Fitting a helical minibinder to a DUF3299 protein

A binder for this site has to cover exposed aromatic rings while accommodating the charged and polar groups around them. Burying greasy surface usually helps, but burying a polar group without a partner has a cost. The target is a DUF3299 domain-containing protein from Bacteroidota, and the binder is a helical protein of 63 residues. Every structure and binding effect here comes from computation, not experiment.

Target sequence: MTLIGVLFTATAFSLFSPSKLTWRELATVSFTEFYDTQKGIWSLEAGYPEQIFALRGKEIFITGYVLPVDNKGEIYALSAYPFSSCFFCGGAGPETVMGLEFATPPGRLPTDAVKTYSGKLVLVQKPENGFYFTLINVRPYTP

Starting binder: SDDDREFEEMLERFRELEREWAASGEDEEILDELLDLFRRMLRHPAFRRRGIEKQERARRRAA

Computed backbone of the complex, before any changes:
Amino acid sequence: MTLIGVLFTATAFSLFSPSKLTWRELATVSFTEFYDTQKGIWSLEAGYPEQIFALRGKEIFITGYVLPVDNKGEIYALSAYPFSSCFFCGGAGPETVMGLEFATPPGRLPTDAVKTYSGKLVLVQKPENGFYFTLINVRPYTP
Amino acid sequence: SDDDREFEEMLERFRELEREWAASGEDEEILDELLDLFRRMLRHPAFRRRGIEKQERARRRAA
């Protein structure tokens, strides 16, 4: 008498395609002033509308300009605007920059290369490092 | 405001460093200084307030 255990894999290892996220969608994030009592300064906290908040912790992909954040090639950002020709002189703001934490160190990347990355979206209301959005476990992505 | 004045000074320095970096053939020491300034400007209240300014313009357009 052979008992064949029917193992239902209740865990569907769904290969979910990451959702596309655009800078236009990120521009819907609101900002309000708050007084940081520990630092004695005014700062800004982000308010995330439902369509952005629903992506929290999910795999997304996004296209932008790659920016260095450190000179060692360890920390990068993705931006709606290029680094070159005065990054701060144009339309850049807190909603146009995303921190990148790569799954595997990428080596040196060309500044202002236009790249598409996938990763898990992290949303921060009161960042220390200036990034309200961060993508973690970042990998190159071909849509 | 004092934040706005400080940021404008940082912006002038940023432009100067960017020009020097480009002219030097991407010198690593100039890049170090440029990226240190870049990080400080990203955290600066004047930069962060741009998010509020853009929202205000968008609300007026939608009205």
């Amino acid at each position: 008498m052979t008992l064949i255990g029917v193992l239902f894999t209740a865990t569907a290892f769904s290969l979910f395609s990451p959702s596309k996220l655009t800078w236009r969608e990120l521009a819907t994030v609101s900002f309000t002033e708050f007084y940081d009592t520990q630092k004695g300064i005014w700062s800004l906290e982000a308010g995330y509308p439902e369509q952005i908040f629903a992506l929290r912790g999910k795999e997304i992909f996004i296209t932008g300009y790659v920016l260095p954040v450190d000179n060692k090639g360890e920390i990068y950002a993705l931006s709606a605007y290029p680094f070159s020709s005065c990054f701060f002189c144009g339309g850049a703001g807190p909603e146009t920059v995303m921190g990148l934490e790569f799954a595997t160190p990428p080596g040196r990347l060309p500044t202002d290369a236009v790249k598409t990355y996938s990763g898990k979206l992290v949303l921060v209301q009161k960042p220390e490092n200036g990034f309200y959005f961060t993508l973690i476990n970042v990998r190159p992505y071909t849509p | 405001s004092d934040d706005d004045r400080e940021f404008e000074e940082m912006l002038e320095r940023f432009r100067e460093l960017e020009r020097e970096w480009a002219a030097s053939g991407e010198d690593e020491e100039i890049l170090d200084e440029l990226l240190d300034l870049f990080r400080r400007m990203l955290r600066h209240p004047a930069f962060r307030r741009r998010g509020i300014e853009k929202q205000e313009r968008a609300r007026r357009r939608a009205a």

Each design makes one or more swaps in the binder and is compared with the working design, the best so far. Swaps carry forward only where stated.

1. Problem: What happens with Phe14Gln, Arg48Phe and Arg49Ser? Phe14 rests on target Phe83, Phe87 and Phe88. Both arginines touch target Leu44, and Arg48 also hydrogen-bonds to target Ser43. Solution: By the model, this design is far less likely to bind. It finds no reliable pose, so there are no new contacts to read. Losing a ring from the aromatic cluster may matter, but the three swaps cannot be separated.

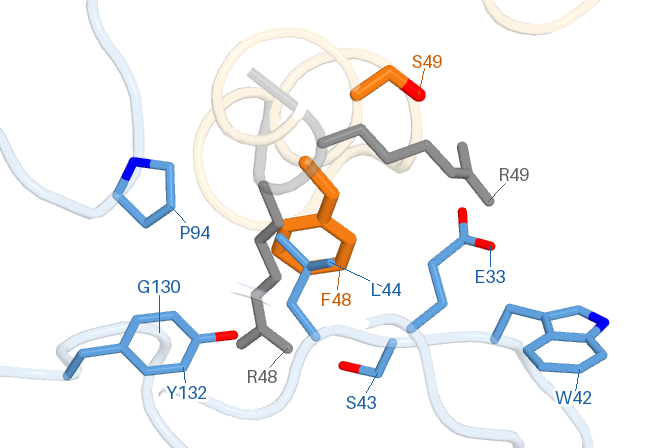
Arg48Phe and Arg49Ser near target Trp42, Ser43 and Leu44, with old side chains gray, new ones orange and target residues blue. Here and below, any dashes link polar atoms that lie close in one sampled model; the text follows the consensus of the predictions, so the two can differ.

2. Problem: How do Arg48Pro and Gly51Thr fare in helix 3? Arg48 reaches target Ser43, Leu44, Pro127 and Tyr132, while Gly51 only grazes the target. Solution: Binding becomes more likely in the model, and this is now the working design. The binder shifts, setting Pro48 against target Glu33, Trp42, Ser43 and Leu44, and Thr51 against target Leu44 and Pro94. Two compact side chains may fit this strand surface more snugly, though neither is tested alone.

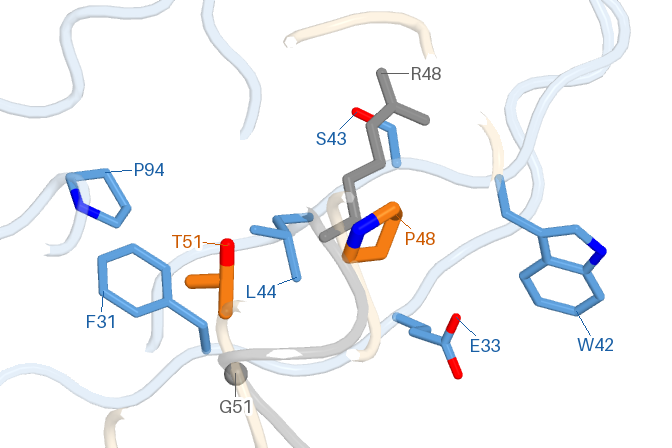
Arg48Pro and Gly51Thr by target Trp42, Leu44 and Pro94, with the old binder overlaid on the new pose.

3. Problem: What comes of pairing Glu18Trp with Leu35Gly? Glu18, in helix 1, lies against target Phe83 and Ser84, and Leu35, in helix 2, against target Val69 and Asp70. Solution: The model finds the pair far less likely to bind. Trp18 touches the same two residues, Gly35 makes no lasting contact, and binder Phe14 loses target Phe83. Either added bulk or lost packing could be responsible.

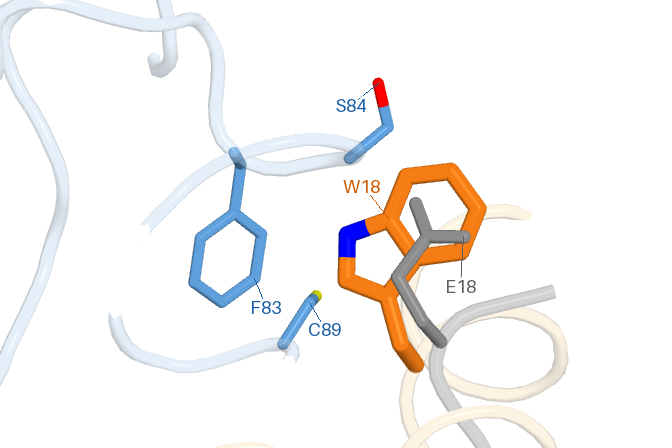
Glu18Trp beside target Phe83, Ser84 and Cys89.

4. Problem: What do Glu26His and Phe38Ile do? Glu26 hydrogen-bonds from a binder loop to target Thr111, and Phe38 in helix 2 meets target Phe87 and Phe88. Solution: The predicted chance of binding falls steeply. His26 loses the hydrogen bond, while Ile38 keeps target Phe88 but trades Phe87 for Phe83. A branched side chain may be a poor substitute for a flat ring here, although the lost bond could matter too.

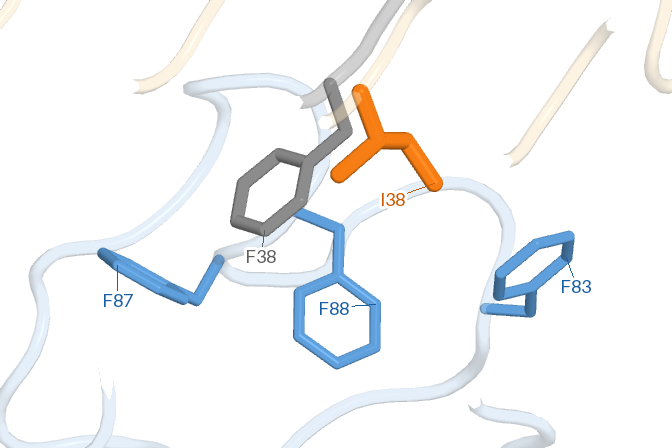
Phe38Ile with target Phe83, Phe87 and Phe88.

5. Problem: How does helix 2 respond to Leu31Thr, Leu35Gly and Arg39Lys? Leu31 sits on target Pro68 and Leu35 on target Val69 and Asp70, while Arg39 has no stable partner. Solution: This version is much less likely to bind, by the model. The pose moves and Lys39 reaches target Val69, but Thr31 and Gly35 only skim the surface. Trimming both leucines plausibly removes too much nonpolar cover from this strand.

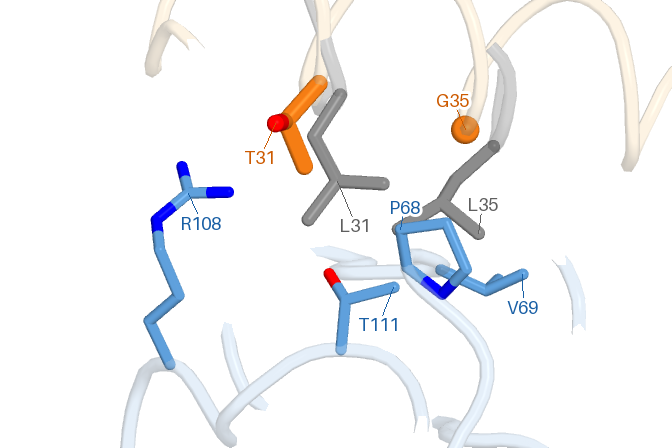
Leu31Thr and Leu35Gly near target Pro68 and Val69, with the old binder overlaid on the new pose.

6. Problem: What does Glu18Trp do alone, replacing the glutamate that lies on target Phe83 and Ser84? Solution: The model again makes binding far less likely, so this swap could by itself account for design 3. Trp18 has the same neighbours as the glutamate, and the contacts do not explain the drop. The spot may suit a smaller or more polar group.

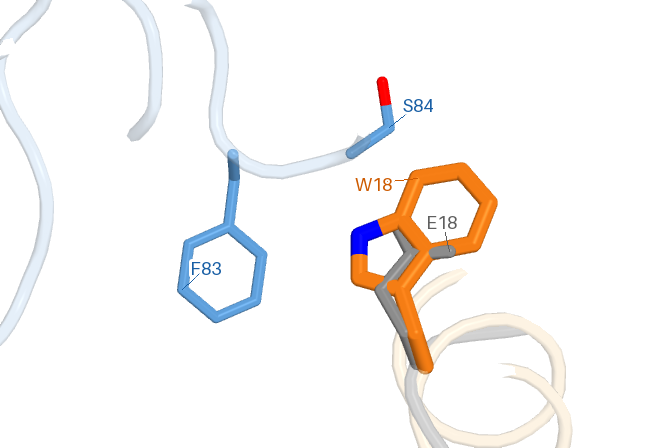
Glu18Trp against target Phe83 and Ser84.

7. Problem: What follows from Ala22Arg, Leu35Gly and Lys54Arg? Ala22 has no regular target contact, and Leu35 touches target Val69 and Asp70. Lys54 hydrogen-bonds to the backbone of target Gly90 and leans on target Ala92. Solution: The trio is more likely to bind, by the model, and becomes the working design. Arg22 forms a salt bridge with target Asp112, Arg54 repeats the lysine's contacts, and Gly35 has no lasting partner. The new charge pair may help, but no swap can claim the gain alone. Glycine at 35 is evidently tolerable in this setting.

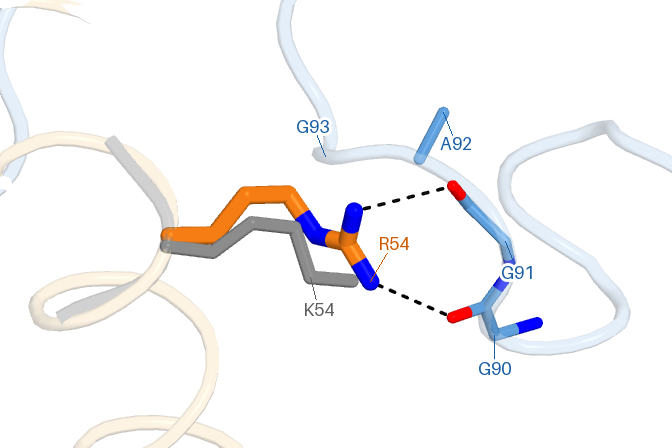
Lys54Arg beside the target loop from Gly90 to Gly93.

8. Problem: Does Arg39Lys matter, given that Arg39 in helix 2 has no steady hold on the target? Solution: By the model, binding is about as likely as before, and the arginine stays. Lys39 finds no regular partner either. Exchanging one positive side chain for another probably means little where neither engages the target.

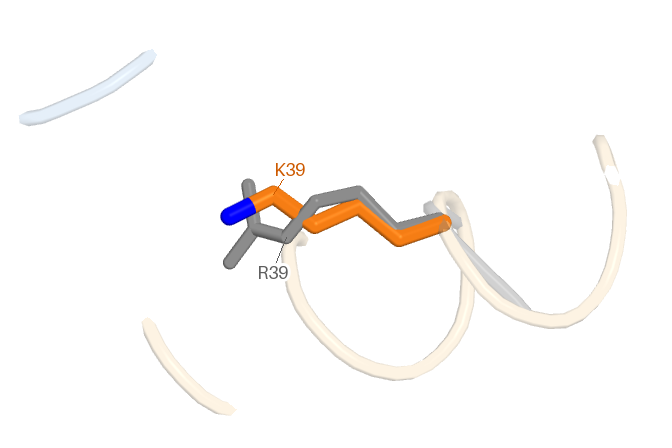
Arg39Lys, with no target residue near enough to be drawn.

9. Problem: What is the effect of Glu28Asp, where the helix 2 glutamate rests on target Asn71 and Lys72? Solution: This single swap makes binding more likely in the model and joins the working design. Asp28 still touches target Lys72, and it adds a hydrogen bond to target Asn71 and a salt bridge with target Arg108. One methylene shorter, it seems to hold the same negative charge in a better place for both partners.

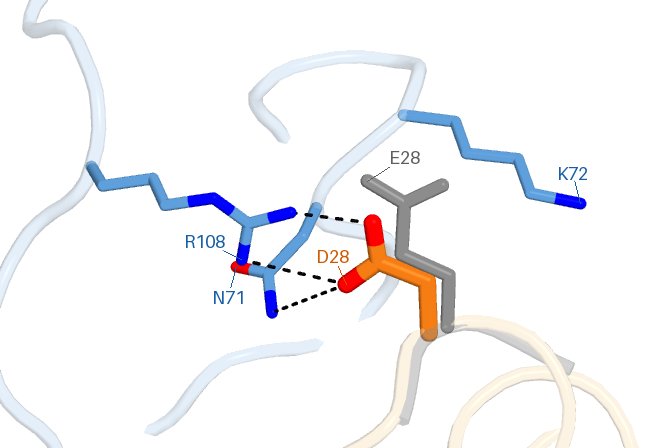
Glu28Asp among target Asn71, Lys72 and Arg108.

10. Problem: How does Glu18Leu fare at the contact with target Phe83 and Ser84? Solution: The model rates it less likely to bind. Leu18 keeps both neighbours, but binder Phe14 loses target Phe83, and binder Asp32 loses its salt bridge with target Lys72. Since leucine and tryptophan both fall short, size is probably not the whole story. A polar group may be better suited beside the target serine.

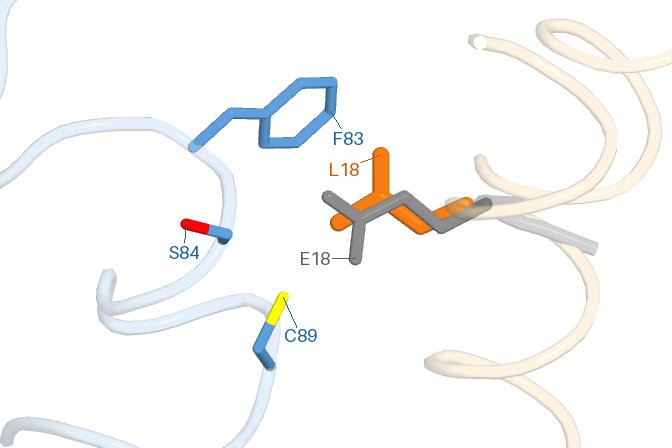
Glu18Leu next to target Phe83, Ser84 and Cys89.

11. Problem: What if helix 1 takes Phe14Trp and Trp21Thr? Phe14 contacts target Phe83, Phe88 and Cys89, while Trp21 spans target Pro68, Phe83 and Thr111. Solution: Binding is far less likely, according to the model. Trp14 keeps the two phenylalanines but not the cysteine, Thr21 loses its hold, and the binder shifts. A small threonine presumably cannot replace the broad face of Trp21, though the larger ring at 14 may also interfere.

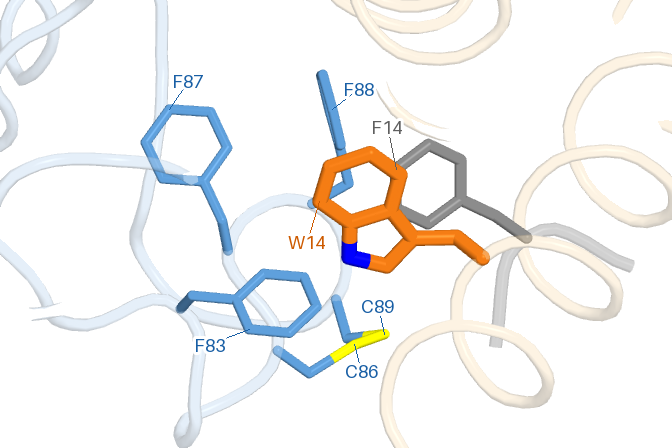
Phe14Trp near target Phe83, Phe87, Phe88 and Cys89.

12. Problem: Where do Glu26Ala and Leu34Ile lead? Glu26 hydrogen-bonds to target Thr111, and Leu34 in helix 2 touches target Phe83. Solution: The computed likelihood of binding drops. Ala26 cannot make the bond and merely brushes target Arg108. Ile34 still meets target Phe83, but binder Phe14 no longer does. The missing bond and altered packing around that ring are both plausible causes.

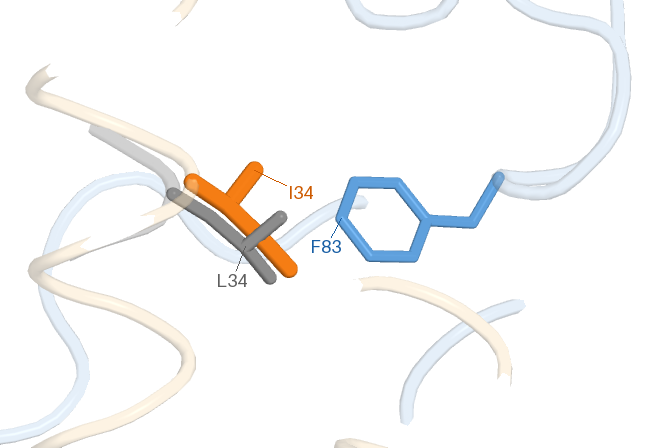
Leu34Ile against target Phe83.

13. Problem: What changes with Arg22Gln and Ile52Leu? Arg22 pairs with target Asp112, and Ile52 in helix 3 lies along target Thr32, Glu33 and Leu44. Solution: The model finds binding about equally likely, so the working design stands. Gln22 gives up the salt bridge, and Leu52 exchanges target Thr32 for Phe31. Unless the swaps offset each other, the bridge is dispensable, which cautions against crediting it for design 7.

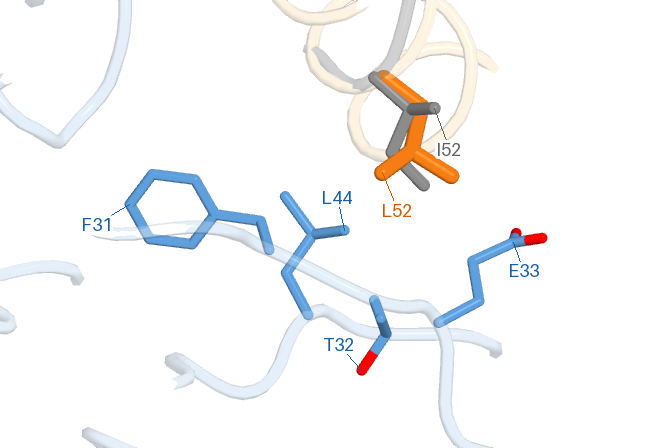
Ile52Leu beside target Phe31, Thr32, Glu33 and Leu44.

14. Problem: How do Trp21Val, Leu42Tyr and Pro48Tyr play out? Trp21 covers target Pro68, Phe83 and Thr111, Leu42 touches target Gly130, and Pro48 sits on target Glu33, Trp42, Ser43 and Leu44. Solution: By the model, the result is much less likely to bind. In a shifted pose, Tyr42 reaches target Pro94, Val97 and Phe131, and Tyr48 hydrogen-bonds to target Ser43, but Val21 has no steady partner. As in design 11, shrinking Trp21 is a suspect, though the tyrosines may also push the binder out of place.

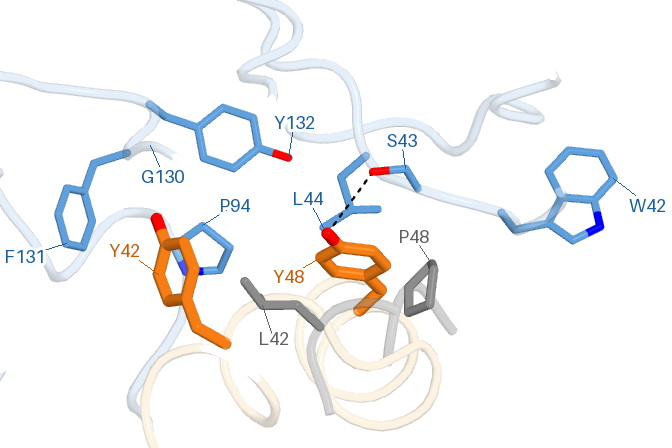
Pro48Tyr and Leu42Tyr near target Trp42, Ser43, Pro94 and Phe131.

15. Problem: What about Asp28Gln, Ile52Leu and Gln55Asn? Asp28 engages target Asn71, Lys72 and Arg108, and Ile52 touches target Thr32, Glu33 and Leu44. Gln55 hydrogen-bonds to the backbone of target Val29 and Phe31. Solution: Together they leave the binder less likely to bind in the model. Gln28 holds only the backbone of target Asn71, and the shorter Asn55 loses both hydrogen bonds. Leu52 sits as it did in the neutral design 13, so lost charge at 28 and lost reach at 55 are the likelier causes.

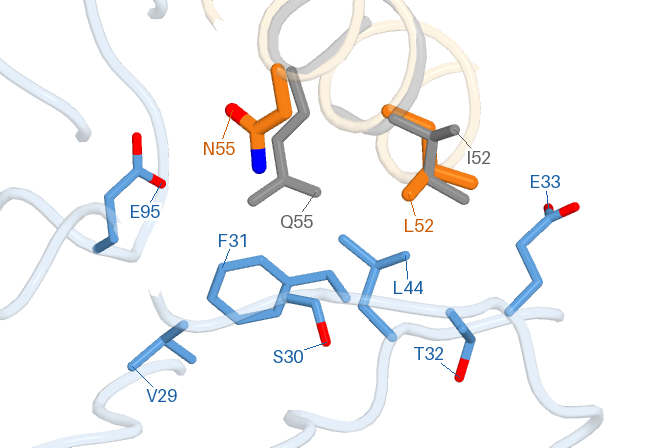
Ile52Leu and Gln55Asn along target Val29 to Glu33, with Leu44 and Glu95.

16. Problem: What does Leu31Phe do where the leucine meets target Pro68 and Asn71? Solution: The model judges binding less likely. Phe31 of the binder keeps those contacts and adds target Val69, Asp70 and Phe83, but binder Asp28 loses target Lys72 and its salt bridge with target Arg108. The ring appears to gain surface at the expense of a better polar arrangement nearby.

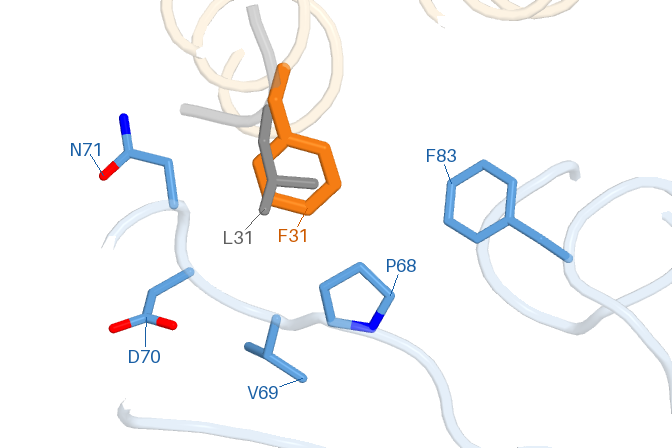
Leu31Phe with target Pro68, Val69, Asp70, Asn71 and Phe83.

17. Problem: How does Pro48Lys affect the spot where proline touches target Glu33, Trp42, Ser43 and Leu44? Solution: Lysine lowers the modelled chance of binding. It hydrogen-bonds to target Ser43 and keeps Leu44, but lets go of Glu33 and Trp42. The pose shifts, and binder Trp21 loses target Phe83. The rigid proline may help seat the whole binder in a way that a flexible chain does not.

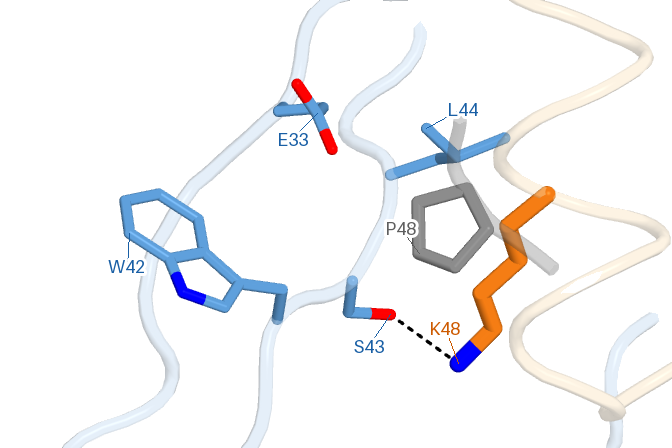
Pro48Lys by target Glu33, Trp42, Ser43 and Leu44.

18. Problem: What results from Phe14Val, Glu26Thr and Pro48Val? Phe14 touches target Phe83, Phe88 and Cys89, Glu26 bonds to target Thr111, and Pro48 rests on target Glu33 and Trp42 through Leu44. Solution: This design is far less likely to bind, by the model. Val14 retains only target Phe83, Thr26 loses the hydrogen bond, and Val48 misses target Trp42. Each swap gives something up, so the cost may be shared.

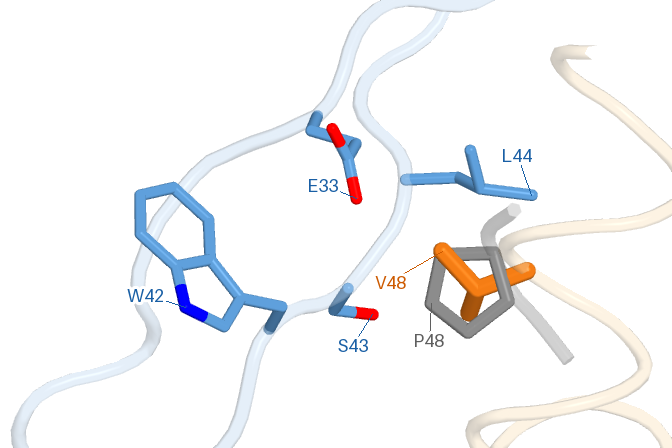
Pro48Val by target Glu33, Trp42, Ser43 and Leu44.

The best binder overall is design 9, carrying Ala22Arg, Glu28Asp, Leu35Gly, Arg48Pro, Gly51Thr and Lys54Arg. By the model, it is far more likely to bind than the starting sequence, and its interface is predicted with confidence.

Final binder: SDDDREFEEMLERFRELEREWRASGEDDEILDELGDLFRRMLRHPAFPRRTIERQERARRRAA

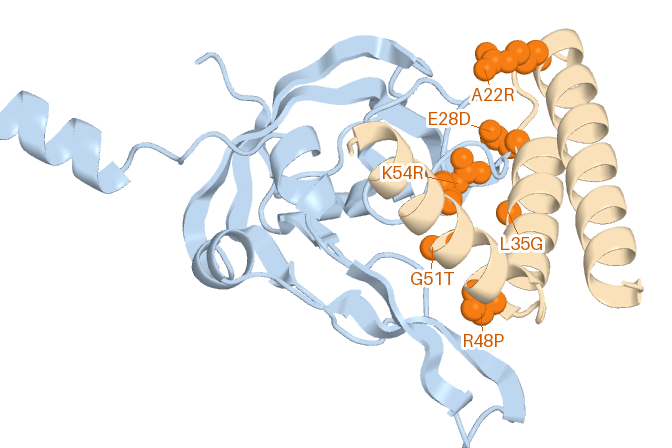
The final complex, with the target pale blue, the binder pale orange and side chains that differ from the start as orange spheres.

The predictions favor an aromatic core, with binder Phe14, Trp21 and Phe38 covering the target patch around Phe83, Phe87 and Phe88. Every design that alters these three does much worse in the model, though always with other swaps present. In helix 3, the model prefers compact Pro48 and Thr51 over target Leu44, and it appears to accept isoleucine or leucine at 52.

Around that core, the predictions favor well-placed polar groups. The clearest is a short acid at binder position 28, facing target Asn71, Lys72 and Arg108. Glutamate is preferred at 18 and, less certainly, at 26, along with a glutamine at 55 long enough to reach the target backbone. Positions 22 and 39 look more forgiving. The swaps to avoid are tryptophan or leucine at 18, phenylalanine at 31 and lysine at 48, each of which lowers predicted binding on its own.